# Side-chain replacements in a minibinder against sirohydrochlorin cobaltochelatase

The binder covered a helix and an adjoining strand on the surface of sirohydrochlorin cobaltochelatase from Acidobacteriota. The target sequence may represent a single domain of the enzyme, and the minibinder was 84 residues long.

Target: MSVKTAIIVFAHGSSVESANEAVRSVTAAVAQSGGFGLVETAFLELASPDLPEAVARVAGKGAVHVIVAPYFLTLGIHLQRDLPRIIADILRRHPGLRIEVTEPLDGHPALRDIVLDRVKKALEC

Starting binder: SEEEEELEREQQRRFEEYKAFLLSKGIMRFDEEKGVFLHDKNFLRLFYPFINITALSPEWEIEFVDLPDGDDRYIYFRLRRKNQ

In silico complex, binder last:
Amino acid sequence: MSVKTAIIVFAHGSSVESANEAVRSVTAAVAQSGGFGLVETAFLELASPDLPEAVARVAGKGAVHVIVAPYFLTLGIHLQRDLPRIIADILRRHPGLRIEVTEPLDGHPALRDIVLDRVKKALEC
Amino acid sequence: SEEEEELEREQQRRFEEYKAFLLSKGIMRFDEEKGVFLHDKNFLRLFYPFINITALSPEWEIEFVDLPDGDDRYIYFRLRRKNQ
Repeated sequence: MSVKTAIIVFAHGSSVESANEAVRSVTAAVAQSGGFGLVETAFLELASPDLPEAVARVAGKGAVHVIVAPYFLTLGIHLQRDLPRIIADILRRHPGLRIEVTEPLDGHPALRDIVLDRVKKALEC
Repeated sequence: SEEEEELEREQQRRFEEYKAFLLSKGIMRFDEEKGVFLHDKNFLRLFYPFINITALSPEWEIEFVDLPDGDDRYIYFRLRRKNQ
């Protein structure tokens, strides 16, 4: 029995729209490289959709399992408090749905490689 | 139906077992003075499964609590009976 899984890349959101579009580009790249057919980008604030709306969208497309991937270096103390509350509220509205949350980005060895690449490019004439 | 009741009993058993697991490891505790549970944020990744399994529970839902003098290292909550 196959389970329909959706991926939501979850970011802070910004009034600077180019920052929000950069996150949406990450989501598209994740979908393409990972072969995921059901993806969304969600924002904590200042951009749409927020996380409840993004979950509603993928659930409406048949997802029964949602993986939230926080696009944050770290989850600050306030988001550590608030994200569980958001998830609990969503689950009340979507009986039978399962929501997993991955670790944020900090601690991943790829971050070293990204910083190094940026530095090397700055050193080029 | 009998199938629905059996599923509900199994989901309630799974909820109780997971809660007991968290309590036994000291990750989750009950503060009798304030009447609230505490969950250690260092183990936040274990709290999301608790939220999911509680949502499937026939009897309980999570009521998050804000304590003015609370420690930011913990998530504070109560378990409230559904449909009361």

On the target, the helix presented I77, Q80, L83, P84, R85, I87, A88 and L91, and the strand presented R98, I99 and V101. Binder helix 2 lay across both, flanked by loop and strand residues. All structures and binding outcomes were estimated by computation, and none was measured. Each mutant was made from, and compared with, the best design up to that point, called the baseline.

## Helix 2 and the preceding loop

The A55I mutant was predicted to bind far more weakly than the baseline. Binder A55, in helix 2, had rested against target L91, and with isoleucine no reliable complex was obtained. The larger, branched side chain may not have fitted a space suited to a methyl group.

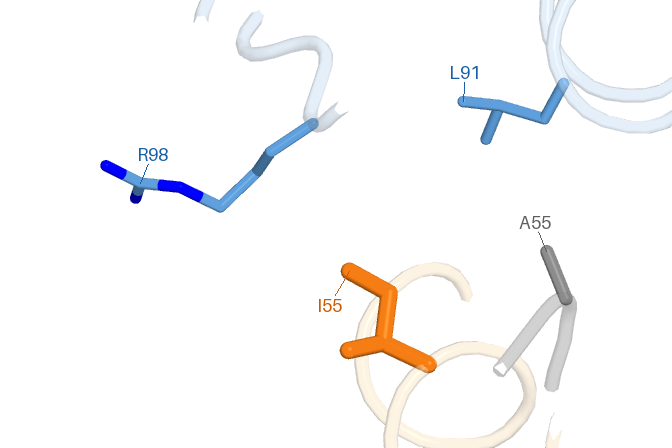
A55I superposed on the baseline pose near target L91 and R98, with the old side chain in gray, the new one in orange and target residues in blue. The close-ups each come from a single predicted structure, whose polar contacts are dashed; only those that persist from model to model count as bonds in the text.

When K41N was introduced, predicted binding fell sharply. Binder K41, a loop residue, had lain along target Q80 and formed a hydrogen bond to the backbone of target I77. The mutant could not be placed with confidence, possibly because asparagine was too short to serve both roles.

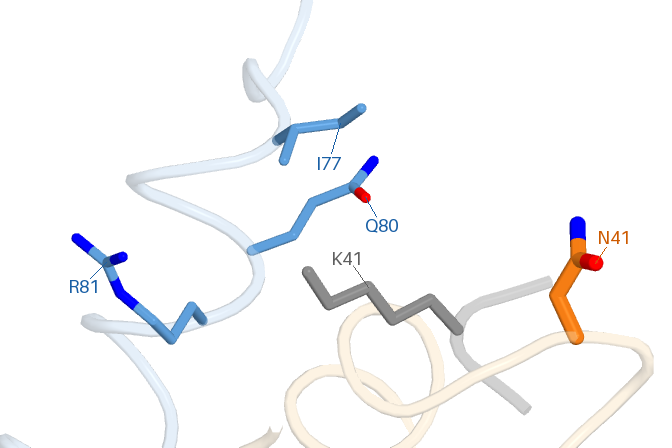
K41N superposed on the baseline pose near target I77, Q80 and R81.

The L44E mutant was computed to bind much less strongly than the baseline. Binder L44, in helix 2, had also leaned on target Q80, and glutamate left the binding mode uncertain. Although glutamine is polar, its methylene groups offer a greasy surface, and covering these with a carboxylate probably carried a desolvation cost.

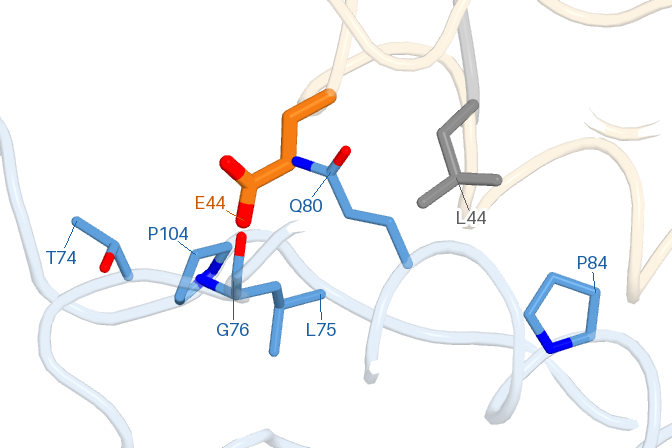
L44E superposed on the baseline pose near target T74, L75, G76, Q80, P84 and P104.

## The central face of helix 2

Modelled binding after I51L was stronger. Binder I51 had contacted target P84 and A88, whereas leucine contacted P84 and I87. Moving the branch point one carbon outward apparently let the side chain reach further into the hydrophobic patch, and leucine also tends to suit helices better. The I51L mutant became the baseline.

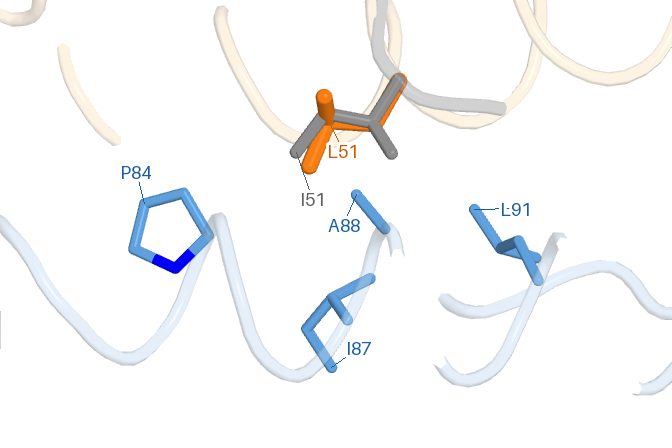
I51L with target P84, I87, A88 and L91.

With L51K, the predicted interaction was strongly disfavoured. Lysine took the place of the leucine lying against target P84 and I87, and no credible pose emerged. These nonpolar neighbours presumably offered nothing to compensate a buried charge.

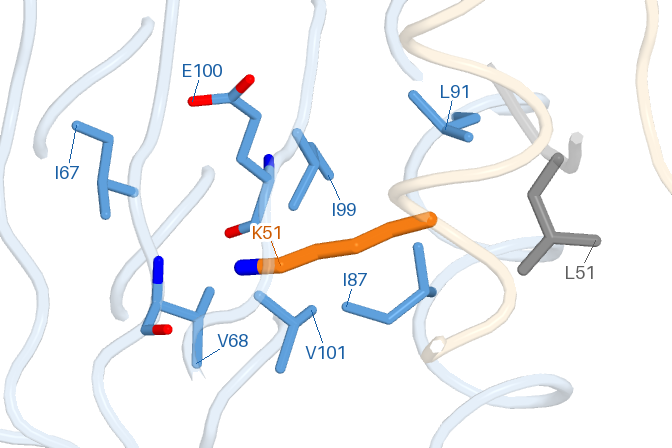
L51K superposed on the baseline pose near target I67, V68, I87, L91, I99, E100 and V101.

The F47L replacement left predicted binding essentially unchanged. Leucine touched target P84, as binder F47 had, although binder F64 lost contact with target A88 and binder I75 with P84. An aromatic ring therefore seemed dispensable here, but without a clear gain the baseline kept phenylalanine.

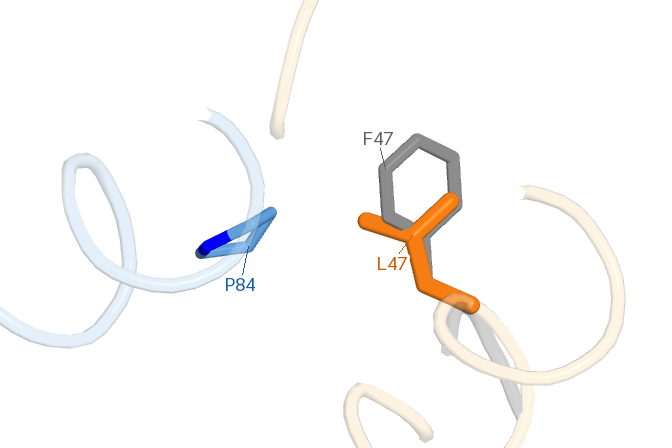
F47L with target P84.

When N52S was made, computed binding went down. Binder N52 had both nestled against target I99 and hydrogen-bonded to its backbone. Serine kept a bond to that backbone but lay against target R98 instead, while binder R45 gained a salt bridge with target E103. Those additions evidently did not suffice, suggesting that asparagine's fit against I99 mattered alongside its hydrogen bond.

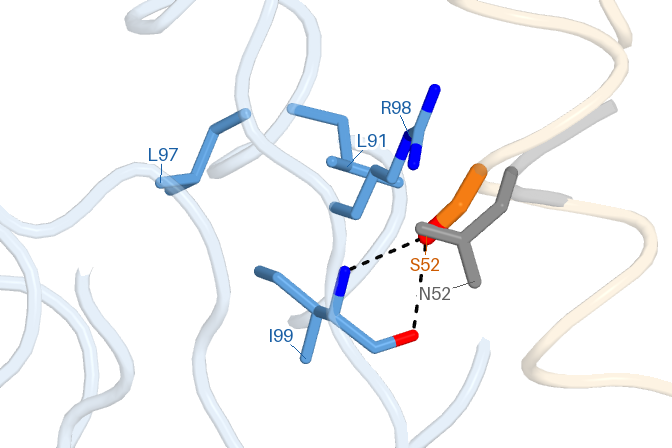
N52S with target L91, L97, R98 and I99.

The Y48L mutant was expected to bind less strongly than the baseline. Binder Y48 had spanned target L83, P84, I87 and V101, bridging the helix and the strand, whereas leucine reached only P84 and V101. Contacts of binder R45 with target E103 and binder I75 with P84 also disappeared. A smaller hydrophobic group probably left this broad patch underfilled.

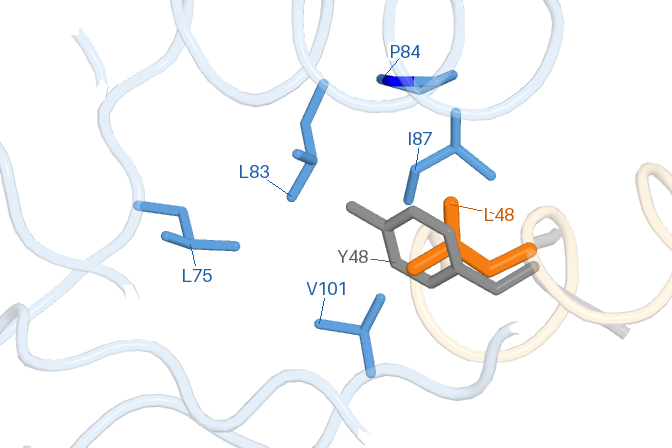
Y48L with target L75, L83, P84, I87 and V101.

## Strand 3 and helix 2 around target P84

Predicted binding after F64D was far weaker. Binder F64, in strand 3, had covered target P84, R85 and A88, but aspartate only grazed R85, and the binder shifted. Binder V65 and L67 picked up contacts with target R85 and I77, respectively, while binder I75 left P84 and binder R80 approached the like charge of target R92. The ring's nonpolar surface thus appeared more valuable than a negative charge near R85.

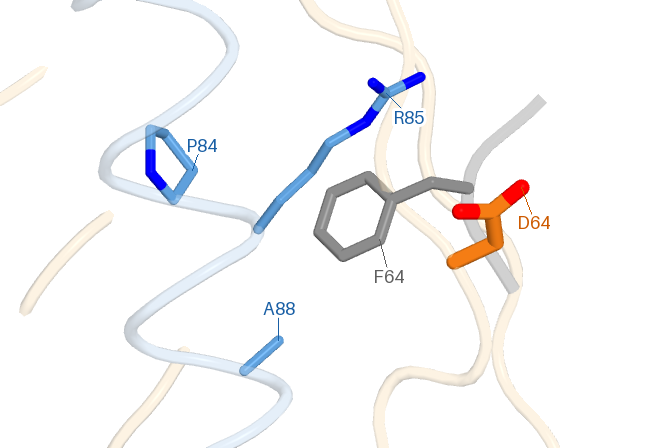
F64D with target P84, R85 and A88.

With F47W, the modelled interaction was heavily disfavoured. Tryptophan still met target P84, but binder L51 lost its contact with that proline, binder A55 with target L91, and binder R45 with target E103. Since leucine had been tolerated, the likely problem was excess bulk holding helix 2 away from the surface.

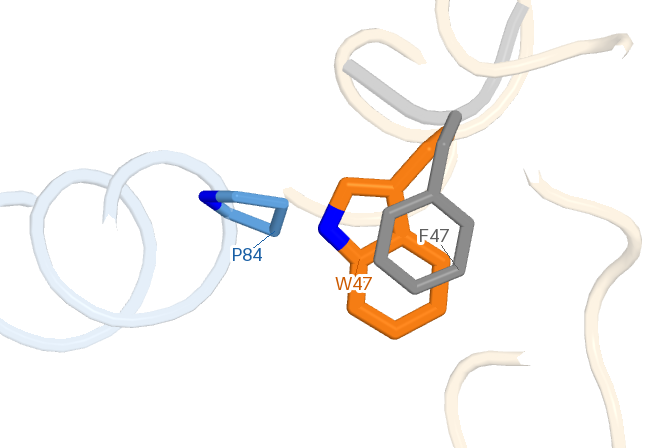
F47W with target P84.

The N52F replacement greatly weakened predicted binding. No dependable complex was found once phenylalanine replaced the asparagine beside target I99. Its side chain could not form the hydrogen bond that both asparagine and serine had made to the I99 backbone, and it may also have been too large.

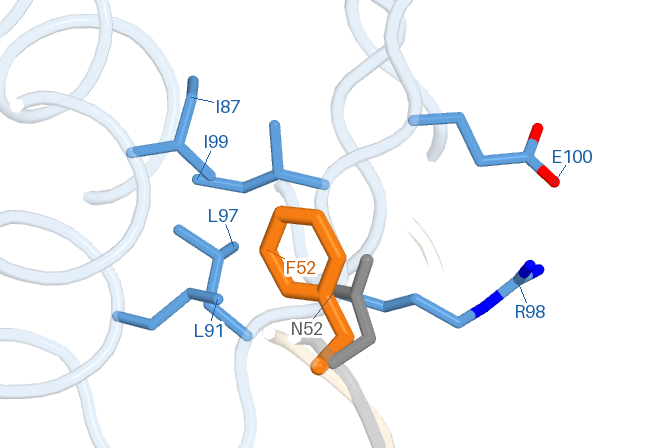
N52F superposed on the baseline pose near target I87, L91, L97, R98, I99 and E100.

When F47R was introduced, computed binding dropped steeply. Binder F47 had sat against target P84, and the arginine mutant had no well-defined placement. Together with the leucine and tryptophan results, this suggested that the proline needed a nonpolar partner of moderate size.

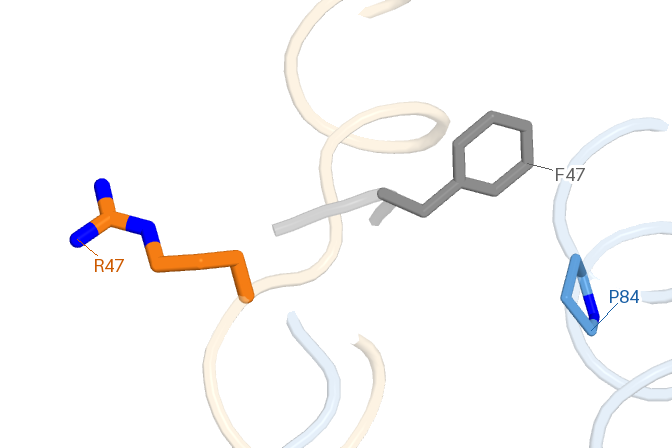
F47R superposed on the baseline pose near target P84.

The Y48R mutant was predicted to bind far less strongly than the baseline. No trustworthy pose remained to compare with tyrosine's coverage of target L83, P84, I87 and V101. Leucine had lost less, so charge in this hydrophobic patch was probably more damaging than reduced size.

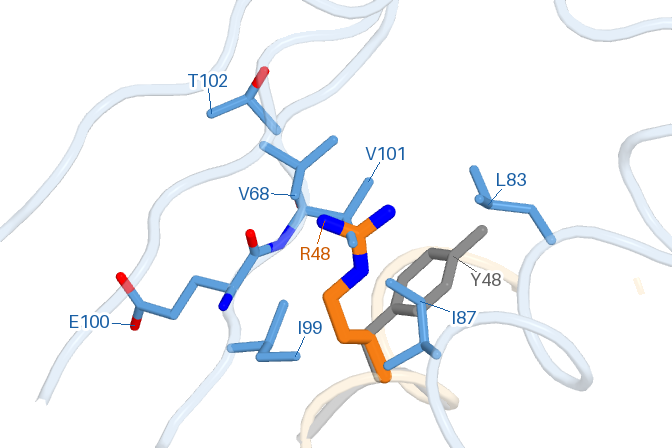
Y48R superposed on the baseline pose near target V68, L83, I87, I99, E100, V101 and T102.

## The rim and the adjoining helix positions

Modelled binding after D72N was about the same. Binder D72, in a loop, only brushed target I77, and so did asparagine. The negative charge seemed to contribute little at this peripheral position, and the replacement was not kept.

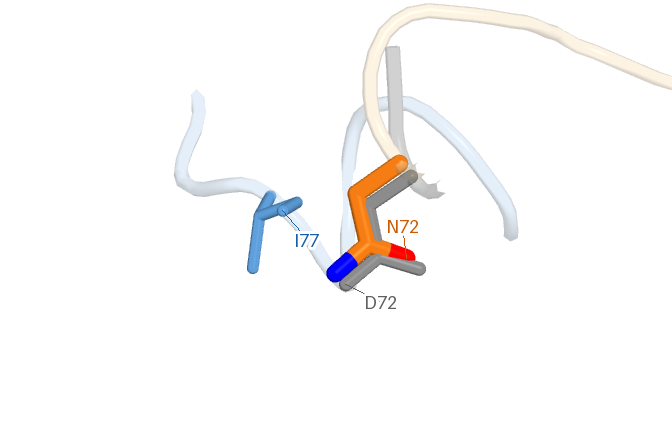
D72N with target I77.

With I62R, the predicted interaction was severely disfavoured. Binder I62, in strand 3, had made only marginal contact with target R92, yet the mutant gave no reliable pose. That slight contact did not explain the size of the loss; repulsion from R92 or disturbance of the binder's own fold were both possible.

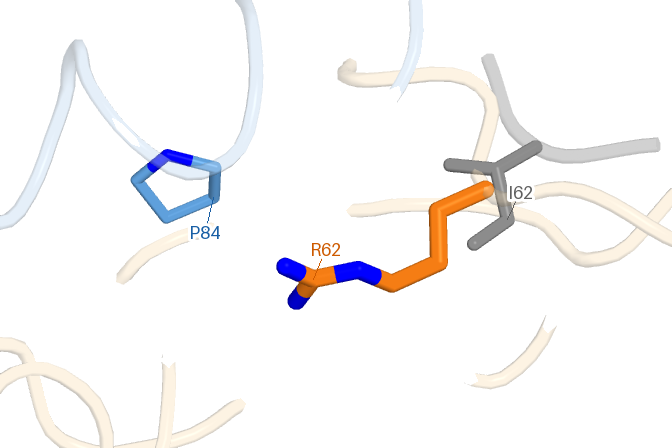
I62R superposed on the baseline pose, with target P84 drawn.

The L51D replacement weakened computed binding drastically. Aspartate removed the leucine that had met target P84 and I87, and the complex could not be modelled with confidence. As with lysine, the nonpolar patch appeared to reject a charged group, so neither sign of charge suited this position.

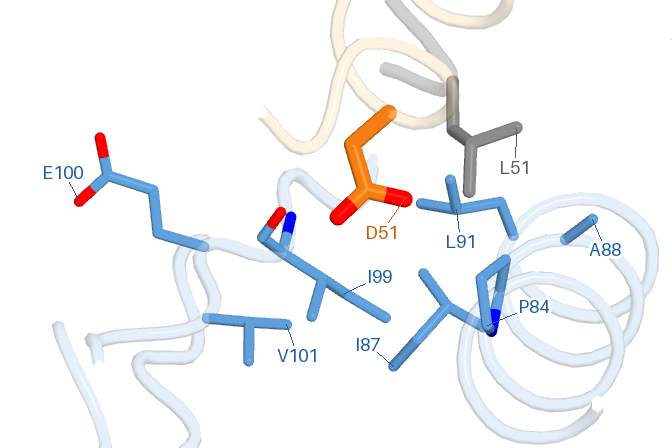
L51D superposed on the baseline pose near target P84, I87, A88, L91, I99, E100 and V101.

When P49E was made, predicted binding went up. Binder P49, in helix 2, had made no consistent contact with the target, whereas glutamate formed a salt bridge with target R98. This pairing beside the hydrophobic patch plausibly accounted for the gain, although removing a proline may also have steadied the helix. The replacement was kept.

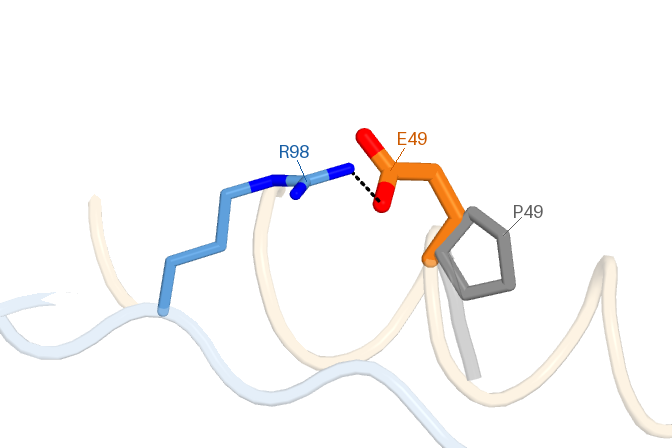
P49E with target R98.

## The complete interface

The best design carried I51L and P49E. It was predicted to bind far more strongly than the starting binder, and its interface was modelled with confidence. In this complex, binder L51 touched target A88 as well as P84 and I87.

Final binder: SEEEEELEREQQRRFEEYKAFLLSKGIMRFDEEKGVFLHDKNFLRLFYEFLNITALSPEWEIEFVDLPDGDDRYIYFRLRRKNQ

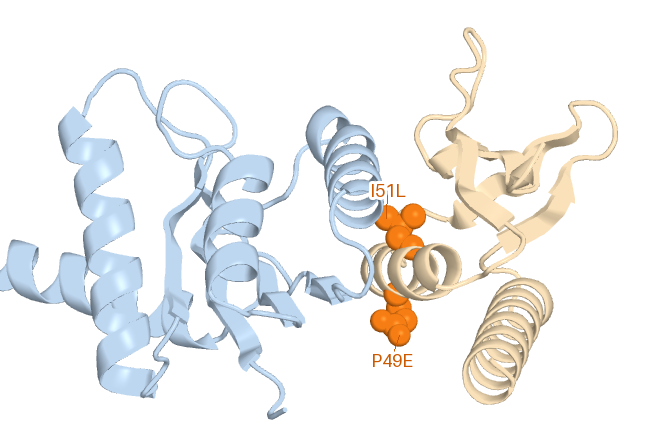
The final complex, with the target in pale blue, the binder in pale orange and the side chains that differ from the start as orange spheres.

The predictions favoured a closely fitted hydrophobic cover over target P84 and its neighbours. In the binder, this meant tyrosine at position 48 reaching across to target V101, leucine at 51 against I87, and phenylalanine at 64 over P84, R85 and A88. Position 47 accepted phenylalanine or leucine. On the flanks, the models preferred a small alanine at 55 against target L91, and leucine at 44 and a long lysine at 41 against Q80.

Polar groups were favoured where they had a specific partner: binder N52 with the backbone of target I99, and binder E49 with target R98. Binder D66 also formed a salt bridge with target R85, although it was never varied, and position 72 accepted aspartate or asparagine. The predictions argued against charge at binder positions 44, 47, 48, 51, 62 and 64, against added bulk at 47, 52 and 55, and against shorter side chains at 41, 48 and 52.